# A minibinder against dihydroneopterin aldolase

Target, dihydroneopterin aldolase from an Elusimicrobiota bacterium (possibly one domain of it): MDAINVIGIELWLKLGCTPAERAFPQRVELDVRLEGDWAAAGRWDDLARSVDYAAVTAGLRRLLEKKPRRLLETVAEDAARWVLKRTPARAVGIKARKRALPGIRFAEVEIYRAAAR

Starting design, a minibinder of 73 residues: MRQEAIDIIEKMKERLKDTKNLEGYNIVRNIIEFMEYVLNKDDSMTLKEKVELIQKADVGLEKIIKEYEEMAQ

Here is the predicted structure of the unmutated complex.
Amino acid sequence: MDAINVIGIELWLKLGCTPAERAFPQRVELDVRLEGDWAAAGRWDDLARSVDYAAVTAGLRRLLEKKPRRLLETVAEDAARWVLKRTPARAVGIKARKRALPGIRFAEVEIYRAAAR
Amino acid sequence: MRQEAIDIIEKMKERLKDTKNLEGYNIVRNIIEFMEYVLNKDDSMTLKEKVELIQKADVGLEKIIKEYEEMAQ
Repeated sequence: MDAINVIGIELWLKLGCTPAERAFPQRVELDVRLEGDWAAAGRWDDLARSVDYAAVTAGLRRLLEKKPRRLLETVAEDAARWVLKRTPARAVGIKARKRALPGIRFAEVEIYRAAAR
Repeated sequence: MRQEAIDIIEKMKERLKDTKNLEGYNIVRNIIEFMEYVLNKDDSMTLKEKVELIQKADVGLEKIIKEYEEMAQ
């Protein structure tokens, strides 16, 4: 299935299991894979048949920066749910990653969710 | 005002070198990265607001460092 990929969305989120971790925003990077029938948008140069990825980025920023979360998994779940609710995507893939402890560059969560019919 | 913020961030980078607890190190590094983002890339705040935020973060950082140093005992 055709996909639109929005790669490297930079967010600054209050995230972590302890108050110290959540005291200030930390950098979280998202990749969003929007699966759908995008052929008509491409053929007719028609944004209404596609996804406005600037709007997706802005919406995800508002959603995710709104409140602190403990788990990166929750960030990914909330992002996926929002995308499926707010776009014509038939399925969404989310990769969410943050700086990890020294010796590990990133910790990344990857999920895939299909729209309800 | 900008140079004052730069000096604070550089001071915290030197403090990071002395942080031995890995969880504390990671938290301090994240705060430094946030301060750099605020100063250099954020476009929603005035310079005065940025400097004030960085000064506040510096105070908070000192409390966090002290907390994690106590845990390492």

The target site includes strand residues Trp12, Gln26 and Arg99, helical Ala20 and Glu21, and loop residues Phe24, Pro25 and Ala100 to Pro102. The binder meets it mainly through helix 2, with helix 3 alongside. All structures and binding outcomes here are computational predictions, not measured results.

Each mutant is built on and compared with the working design, the best so far, which changes only when a mutant ranks better. Substitutions are always in the binder.

## The later turns of helix 2

What does p.Glu33Tyr do to the starting design?

Result: The mutant ranks far worse. Binder Glu33 forms a salt bridge with target Arg99, whereas with tyrosine the model cannot place the binder reliably. Losing the negative charge probably hurts, and the bulky ring may add a problem of fit.

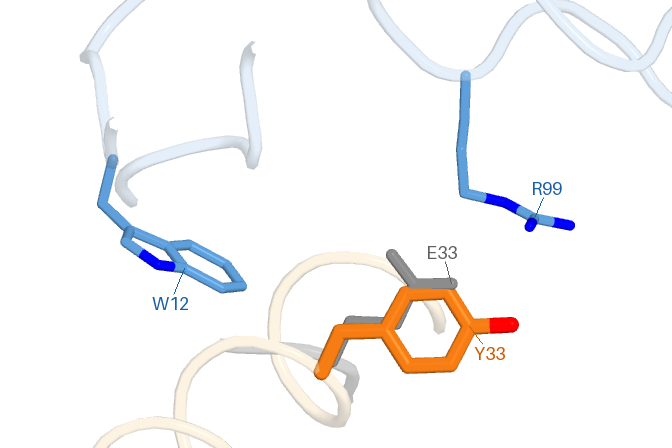
The p.Glu33Tyr substitution near target Trp12 and Arg99, with the old side chain gray, the new one orange and target residues blue. Each close-up shows one of several predicted models, with close polar atoms joined by dashes; a bond that most other predictions lack is treated as absent in the text.

How does the neighbouring p.Phe34Trp fare?

Result: Predicted binding is about unchanged, so phenylalanine stays. Both rings lie against target Trp12, Phe24 and Pro25, and in the mutant binder Glu33 also packs against target Arg99. The patch seems to accept a larger aromatic group without rewarding it.

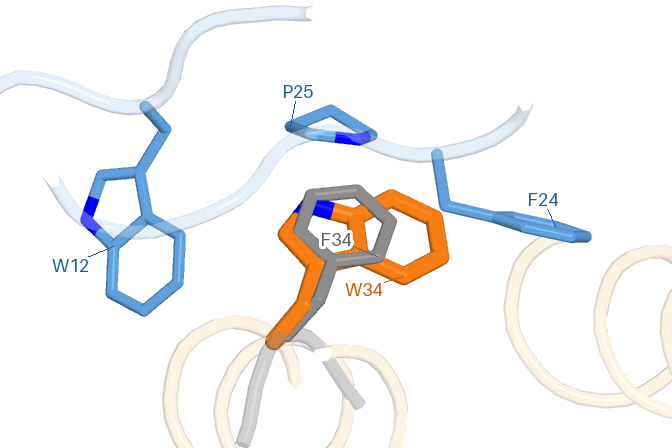
The p.Phe34Trp substitution with target Trp12, Phe24 and Pro25.

What follows from p.Arg29Leu + p.Tyr37Arg?

Result: This is a much poorer predicted binder, with no dependable placement. Binder Arg29 rests against target Arg99 despite their shared charge, and hydrogen-bonds to the backbone of target Ala100, which a leucine side chain cannot do. Binder Tyr37 packs against target Trp12. Either substitution, or both, could be responsible.

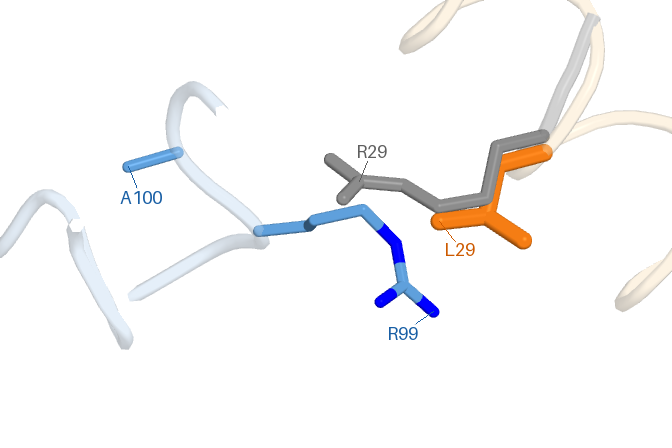
The p.Arg29Leu substitution with target Arg99 and Ala100.

What is the effect of p.Phe34Ser?

Result: By the model, the mutant is far less likely to bind, and its position on the target is uncertain. Small, polar serine presumably cannot cover the nonpolar surface that phenylalanine meets on target Trp12, Phe24 and Pro25.

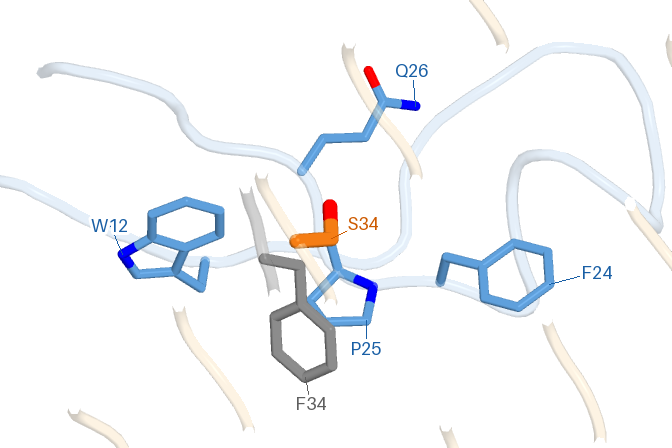
The p.Phe34Ser substitution with target Trp12, Phe24, Pro25 and Gln26.

How does p.Tyr37Leu compare?

Result: It ranks far worse. The binder's Tyr37 lies against target Trp12, while the leucine mutant has no trustworthy arrangement. Being hydrophobic is apparently not enough here: the tyrosine's flat ring, its reach or its hydroxyl may be needed.

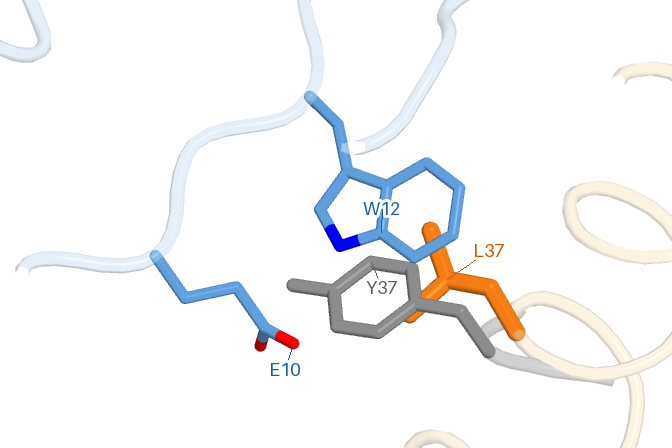
The p.Tyr37Leu substitution with target Glu10 and Trp12.

## The early turns of helix 2 and position 61

What happens with p.Leu22Lys + p.Asn26Gln?

Result: The mutant ranks about level with the working design and is not kept. Binder Leu22 packs against target Pro102, while lysine only grazes target Leu101 and Pro102. Glutamine at binder position 26 preserves the asparagine's contact with target Leu101, and binder Glu33 gains packing against target Arg99. This edge seems tolerant, although the two substitutions could offset each other.

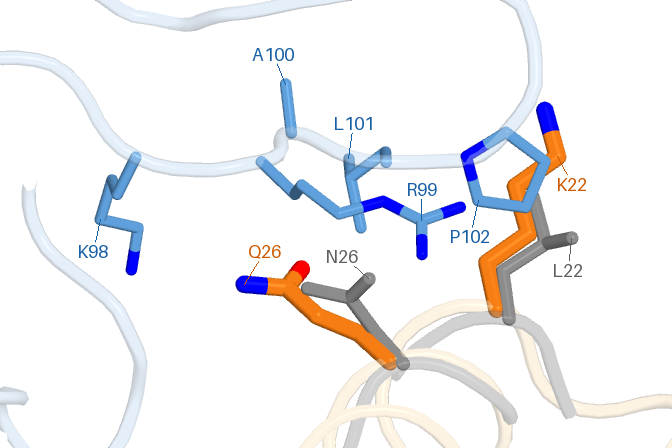
The p.Leu22Lys + p.Asn26Gln pair beside target Lys98 to Pro102.

What comes of p.Gly24Ala + p.Leu61Ile, in helices 2 and 3?

Result: The mutant is a better predicted binder and becomes the working design, carrying both substitutions forward. Neither position touches the target consistently, before or after, so direct contacts do not explain the gain. Alanine favors a helix more than glycine does, and isoleucine may alter the binder's internal packing. Binder Glu23 also no longer sits close to the like-charged target Glu21. Any of these might help, and neither substitution can be credited alone.

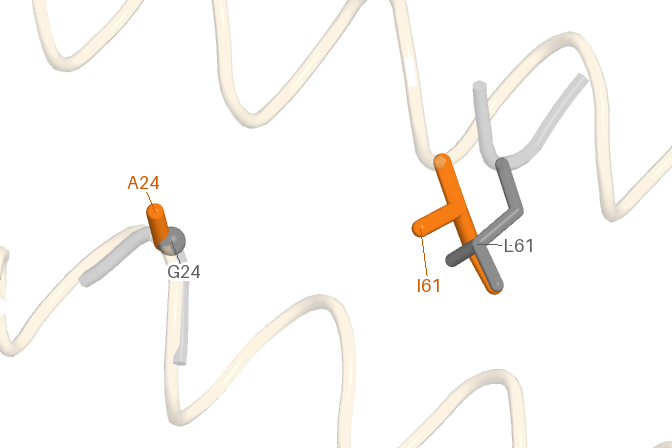
The p.Gly24Ala + p.Leu61Ile pair, with no target residue near enough to be drawn.

## Along the face of helix 2

How does the working design respond to p.Phe34Leu + p.Tyr37Arg?

Result: The pair is predicted to destabilize the complex greatly, and the model settles on no clear binding mode. Both binder rings that meet target Trp12 are removed, including the one that also reaches target Phe24 and Pro25. Lost aromatic packing is a plausible cause, though each position's share is unknown.

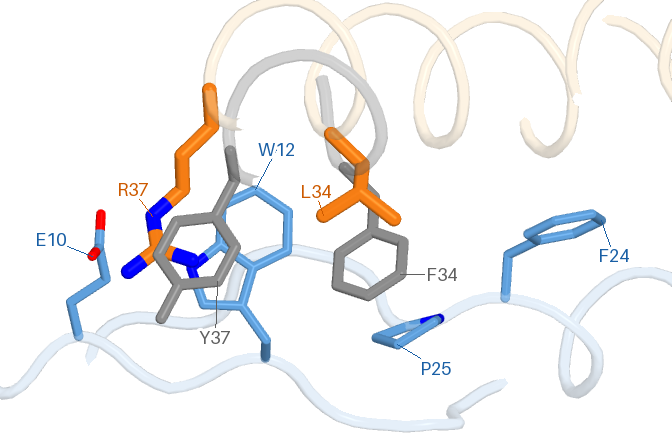
The p.Phe34Leu + p.Tyr37Arg pair with target Glu10, Trp12, Phe24 and Pro25.

What about p.Tyr25Trp + p.Ile27Met?

Result: The mutant ranks far worse. Tryptophan keeps the tyrosine's contact with target Pro102, and methionine keeps the isoleucine's contacts with target Ala20 and Glu21. Elsewhere, binder Ile64 loses its packing against target Ala20. That may signal a shifted fit, but it only partly explains so large a drop. Keeping the same partners does not guarantee an equally good interface.

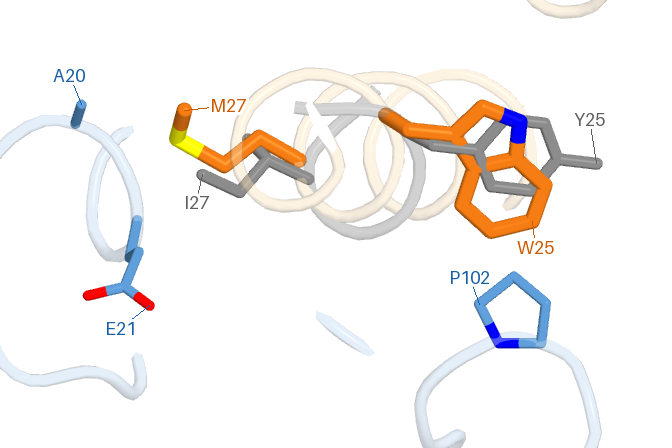
The p.Tyr25Trp + p.Ile27Met pair with target Ala20, Glu21 and Pro102.

Where does p.Phe34Met + p.Tyr37Phe leave the design?

Result: It is far less likely to bind, by the model, which finds no convincing docked position. Flexible methionine replaces the ring against target Trp12, Phe24 and Pro25, while binder position 37, also facing target Trp12, loses only its hydroxyl. Because they change together, the mutant does not show whether that hydroxyl matters.

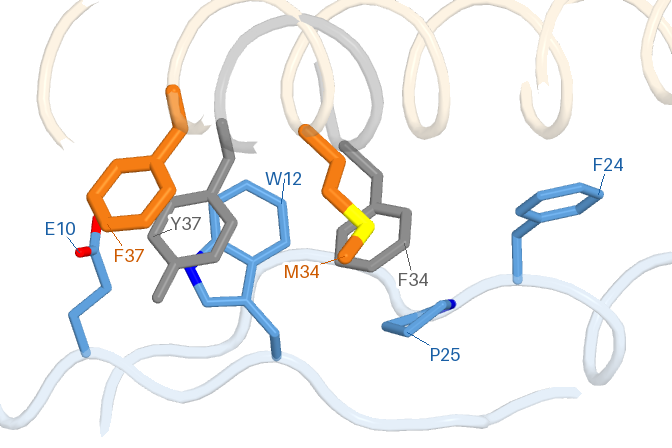
The p.Phe34Met + p.Tyr37Phe pair with target Glu10, Trp12, Phe24 and Pro25.

What does p.Asn30Glu bring?

Result: It makes a much poorer predicted binder. In the working design, binder Asn30 both packs against and hydrogen-bonds to target Gln26. Glutamate retains the packing but loses the hydrogen bond. It is longer, charged and lacks the amide's donor group, so a short neutral amide probably suits this spot better.

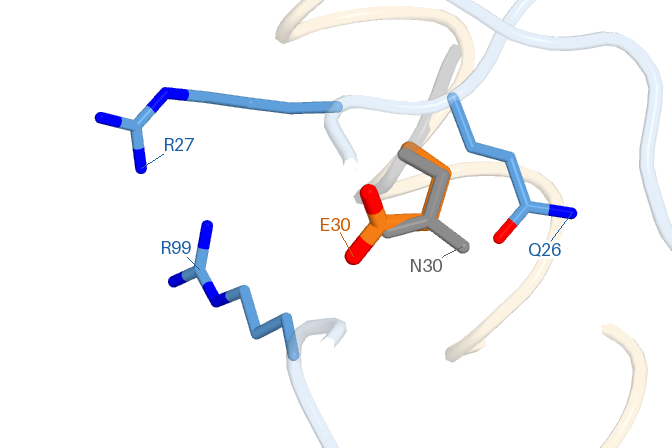
The p.Asn30Glu substitution with target Gln26, Arg27 and Arg99.

## Helices 2 and 3 facing target Phe24 and Arg99

How does p.Ala57Arg, in helix 3, turn out?

Result: The mutant ranks far worse. Binder Ala57 sets its methyl group against target Phe24, but with arginine the binder's placement becomes doubtful. A long, charged side chain probably does not fit this close, nonpolar contact.

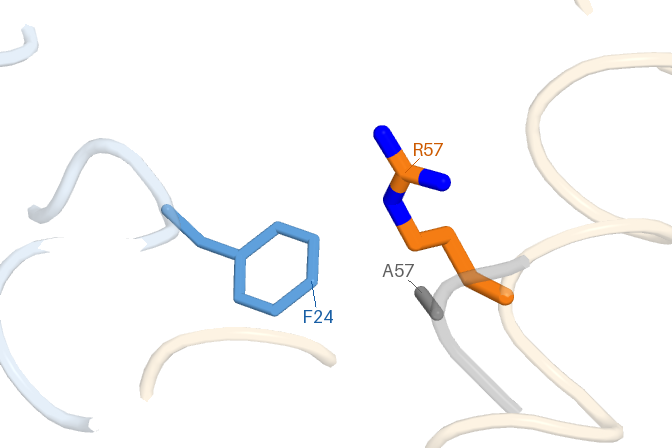
The p.Ala57Arg substitution with target Phe24.

Back in helix 2, what does p.Phe34Val do?

Result: The model predicts strong destabilization of the complex and offers no reliable structure for it. Valine is nonpolar, but likely too short to span target Trp12, Phe24 and Pro25 as phenylalanine does. Together with the serine and tryptophan mutants, this suggests that the position needs a broad side chain such as an aromatic ring.

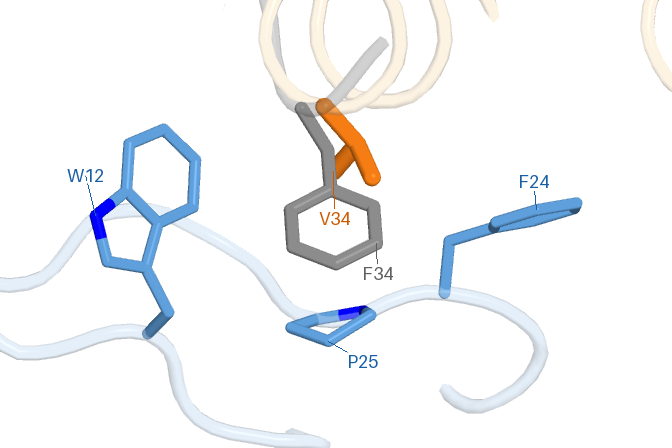
The p.Phe34Val substitution with target Trp12, Phe24 and Pro25.

What is the outcome of p.Glu33Leu?

Result: The mutant is a poorer predicted binder. Leucine still packs against target Arg99, as glutamate does, but cannot form the salt bridge, which points to a contribution from the charge itself. The penalty is milder than that for tyrosine in the starting design, perhaps because leucine is nearer to glutamate in size.

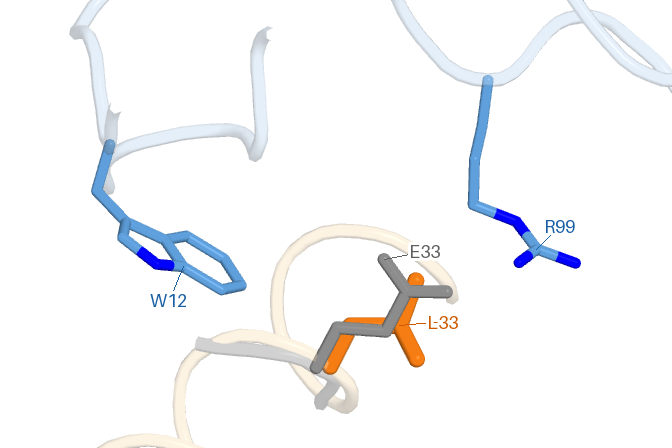
The p.Glu33Leu substitution with target Trp12 and Arg99.

How does p.Phe34Thr + p.Leu53Phe perform?

Result: It ranks far worse, and how it would sit on the target is unresolved. In the working design, binder Phe34 and Leu53, the latter in helix 3, both touch target Phe24. Threonine probably leaves a gap, as inferred for serine and valine. The separate effect of the larger residue at position 53 is unknown.

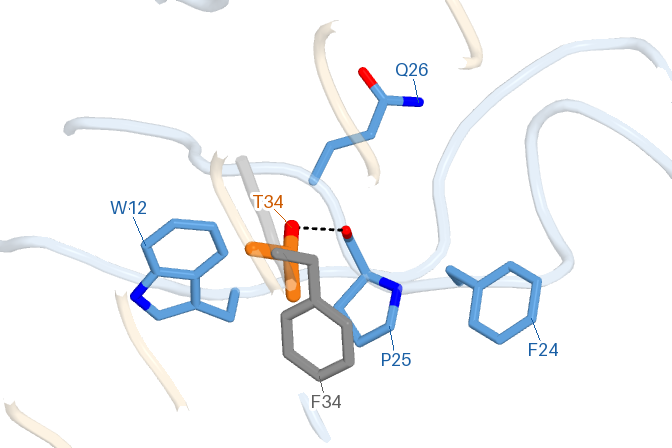
The p.Phe34Thr substitution with target Trp12, Phe24, Pro25 and Gln26.

What does p.Gly60Val do in helix 3?

Result: Valine is predicted to stabilize the complex, and this mutant becomes the working design. Binder Gly60 has no lasting contact with the target, whereas Val60 packs against target Phe24, plausibly filling empty space beside the ring. The gain comes even though binder Glu23 is again close to target Glu21, so that like-charge pairing seems tolerable.

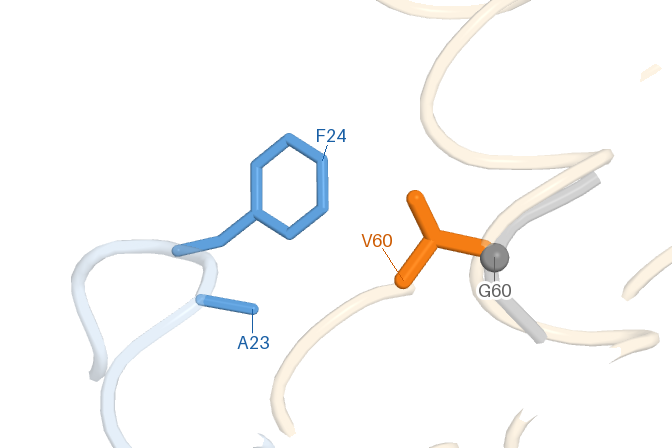
The p.Gly60Val substitution with target Ala23 and Phe24.

What results from p.Ile31Glu + p.Val60Tyr?

Result: This mutant is much less likely to bind, by the model, and has no well-defined place on the target. Binder Ile31 and Val60 both pack against target Phe24. Glutamate would put a charge against that nonpolar ring, and tyrosine may overfill the space that valine occupies. The two effects cannot be separated.

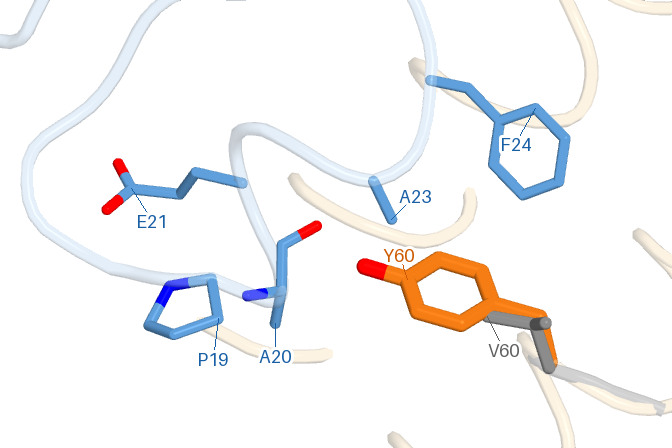
The p.Val60Tyr substitution, with the mutant laid onto the earlier design's pose, near target Pro19, Ala20, Glu21, Ala23 and Phe24.

## The whole interface

The best design carries p.Gly24Ala + p.Gly60Val + p.Leu61Ile. It ranks far better than the starting design, and its interface is predicted with confidence.

Final design: MRQEAIDIIEKMKERLKDTKNLEAYNIVRNIIEFMEYVLNKDDSMTLKEKVELIQKADVVIEKIIKEYEEMAQ

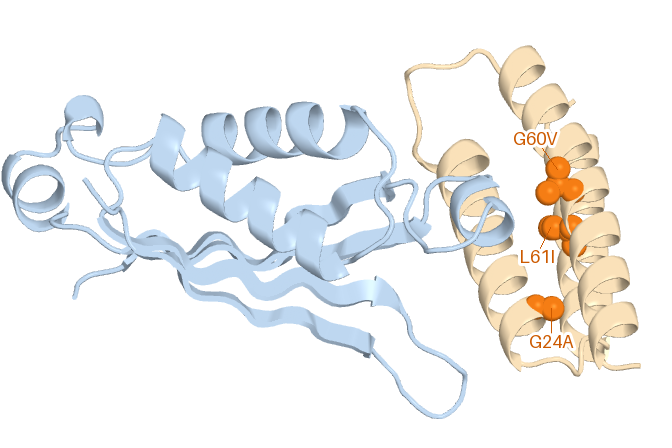
The whole final complex, with the target pale blue, the binder pale orange and the side chains that differ from the start as orange spheres.

What does this target want from a binder?

The predictions favor nonpolar packing around target Phe24, supplied by binder Ile31, Phe34, Met35, Ala57 and Val60. Position 34, which also covers target Trp12 and Pro25, does best with an aromatic ring, either phenylalanine or tryptophan. Tyrosine at position 37, against target Trp12, is preferred to leucine. In helix 3, the model prefers alanine to arginine at 57 and valine to glycine at 60.

Among polar contacts, the predictions favor binder Glu33 for its salt bridge with target Arg99, and binder Asn30 for its hydrogen bond to target Gln26. Binder Arg29, bonded to the backbone of target Ala100, and binder Tyr25 and Ile27 are reasonable to retain, though each is changed only as part of a pair. Binder positions 22 and 26 appear more forgiving, and Ala24 with Ile61 is favored as a pair without direct target contact.

The predictions argue against shrinking the aromatic side chains at binder positions 34 and 37, giving up the salt bridge at 33 or the hydrogen bond at 30, and crowding target Phe24 with long or charged side chains.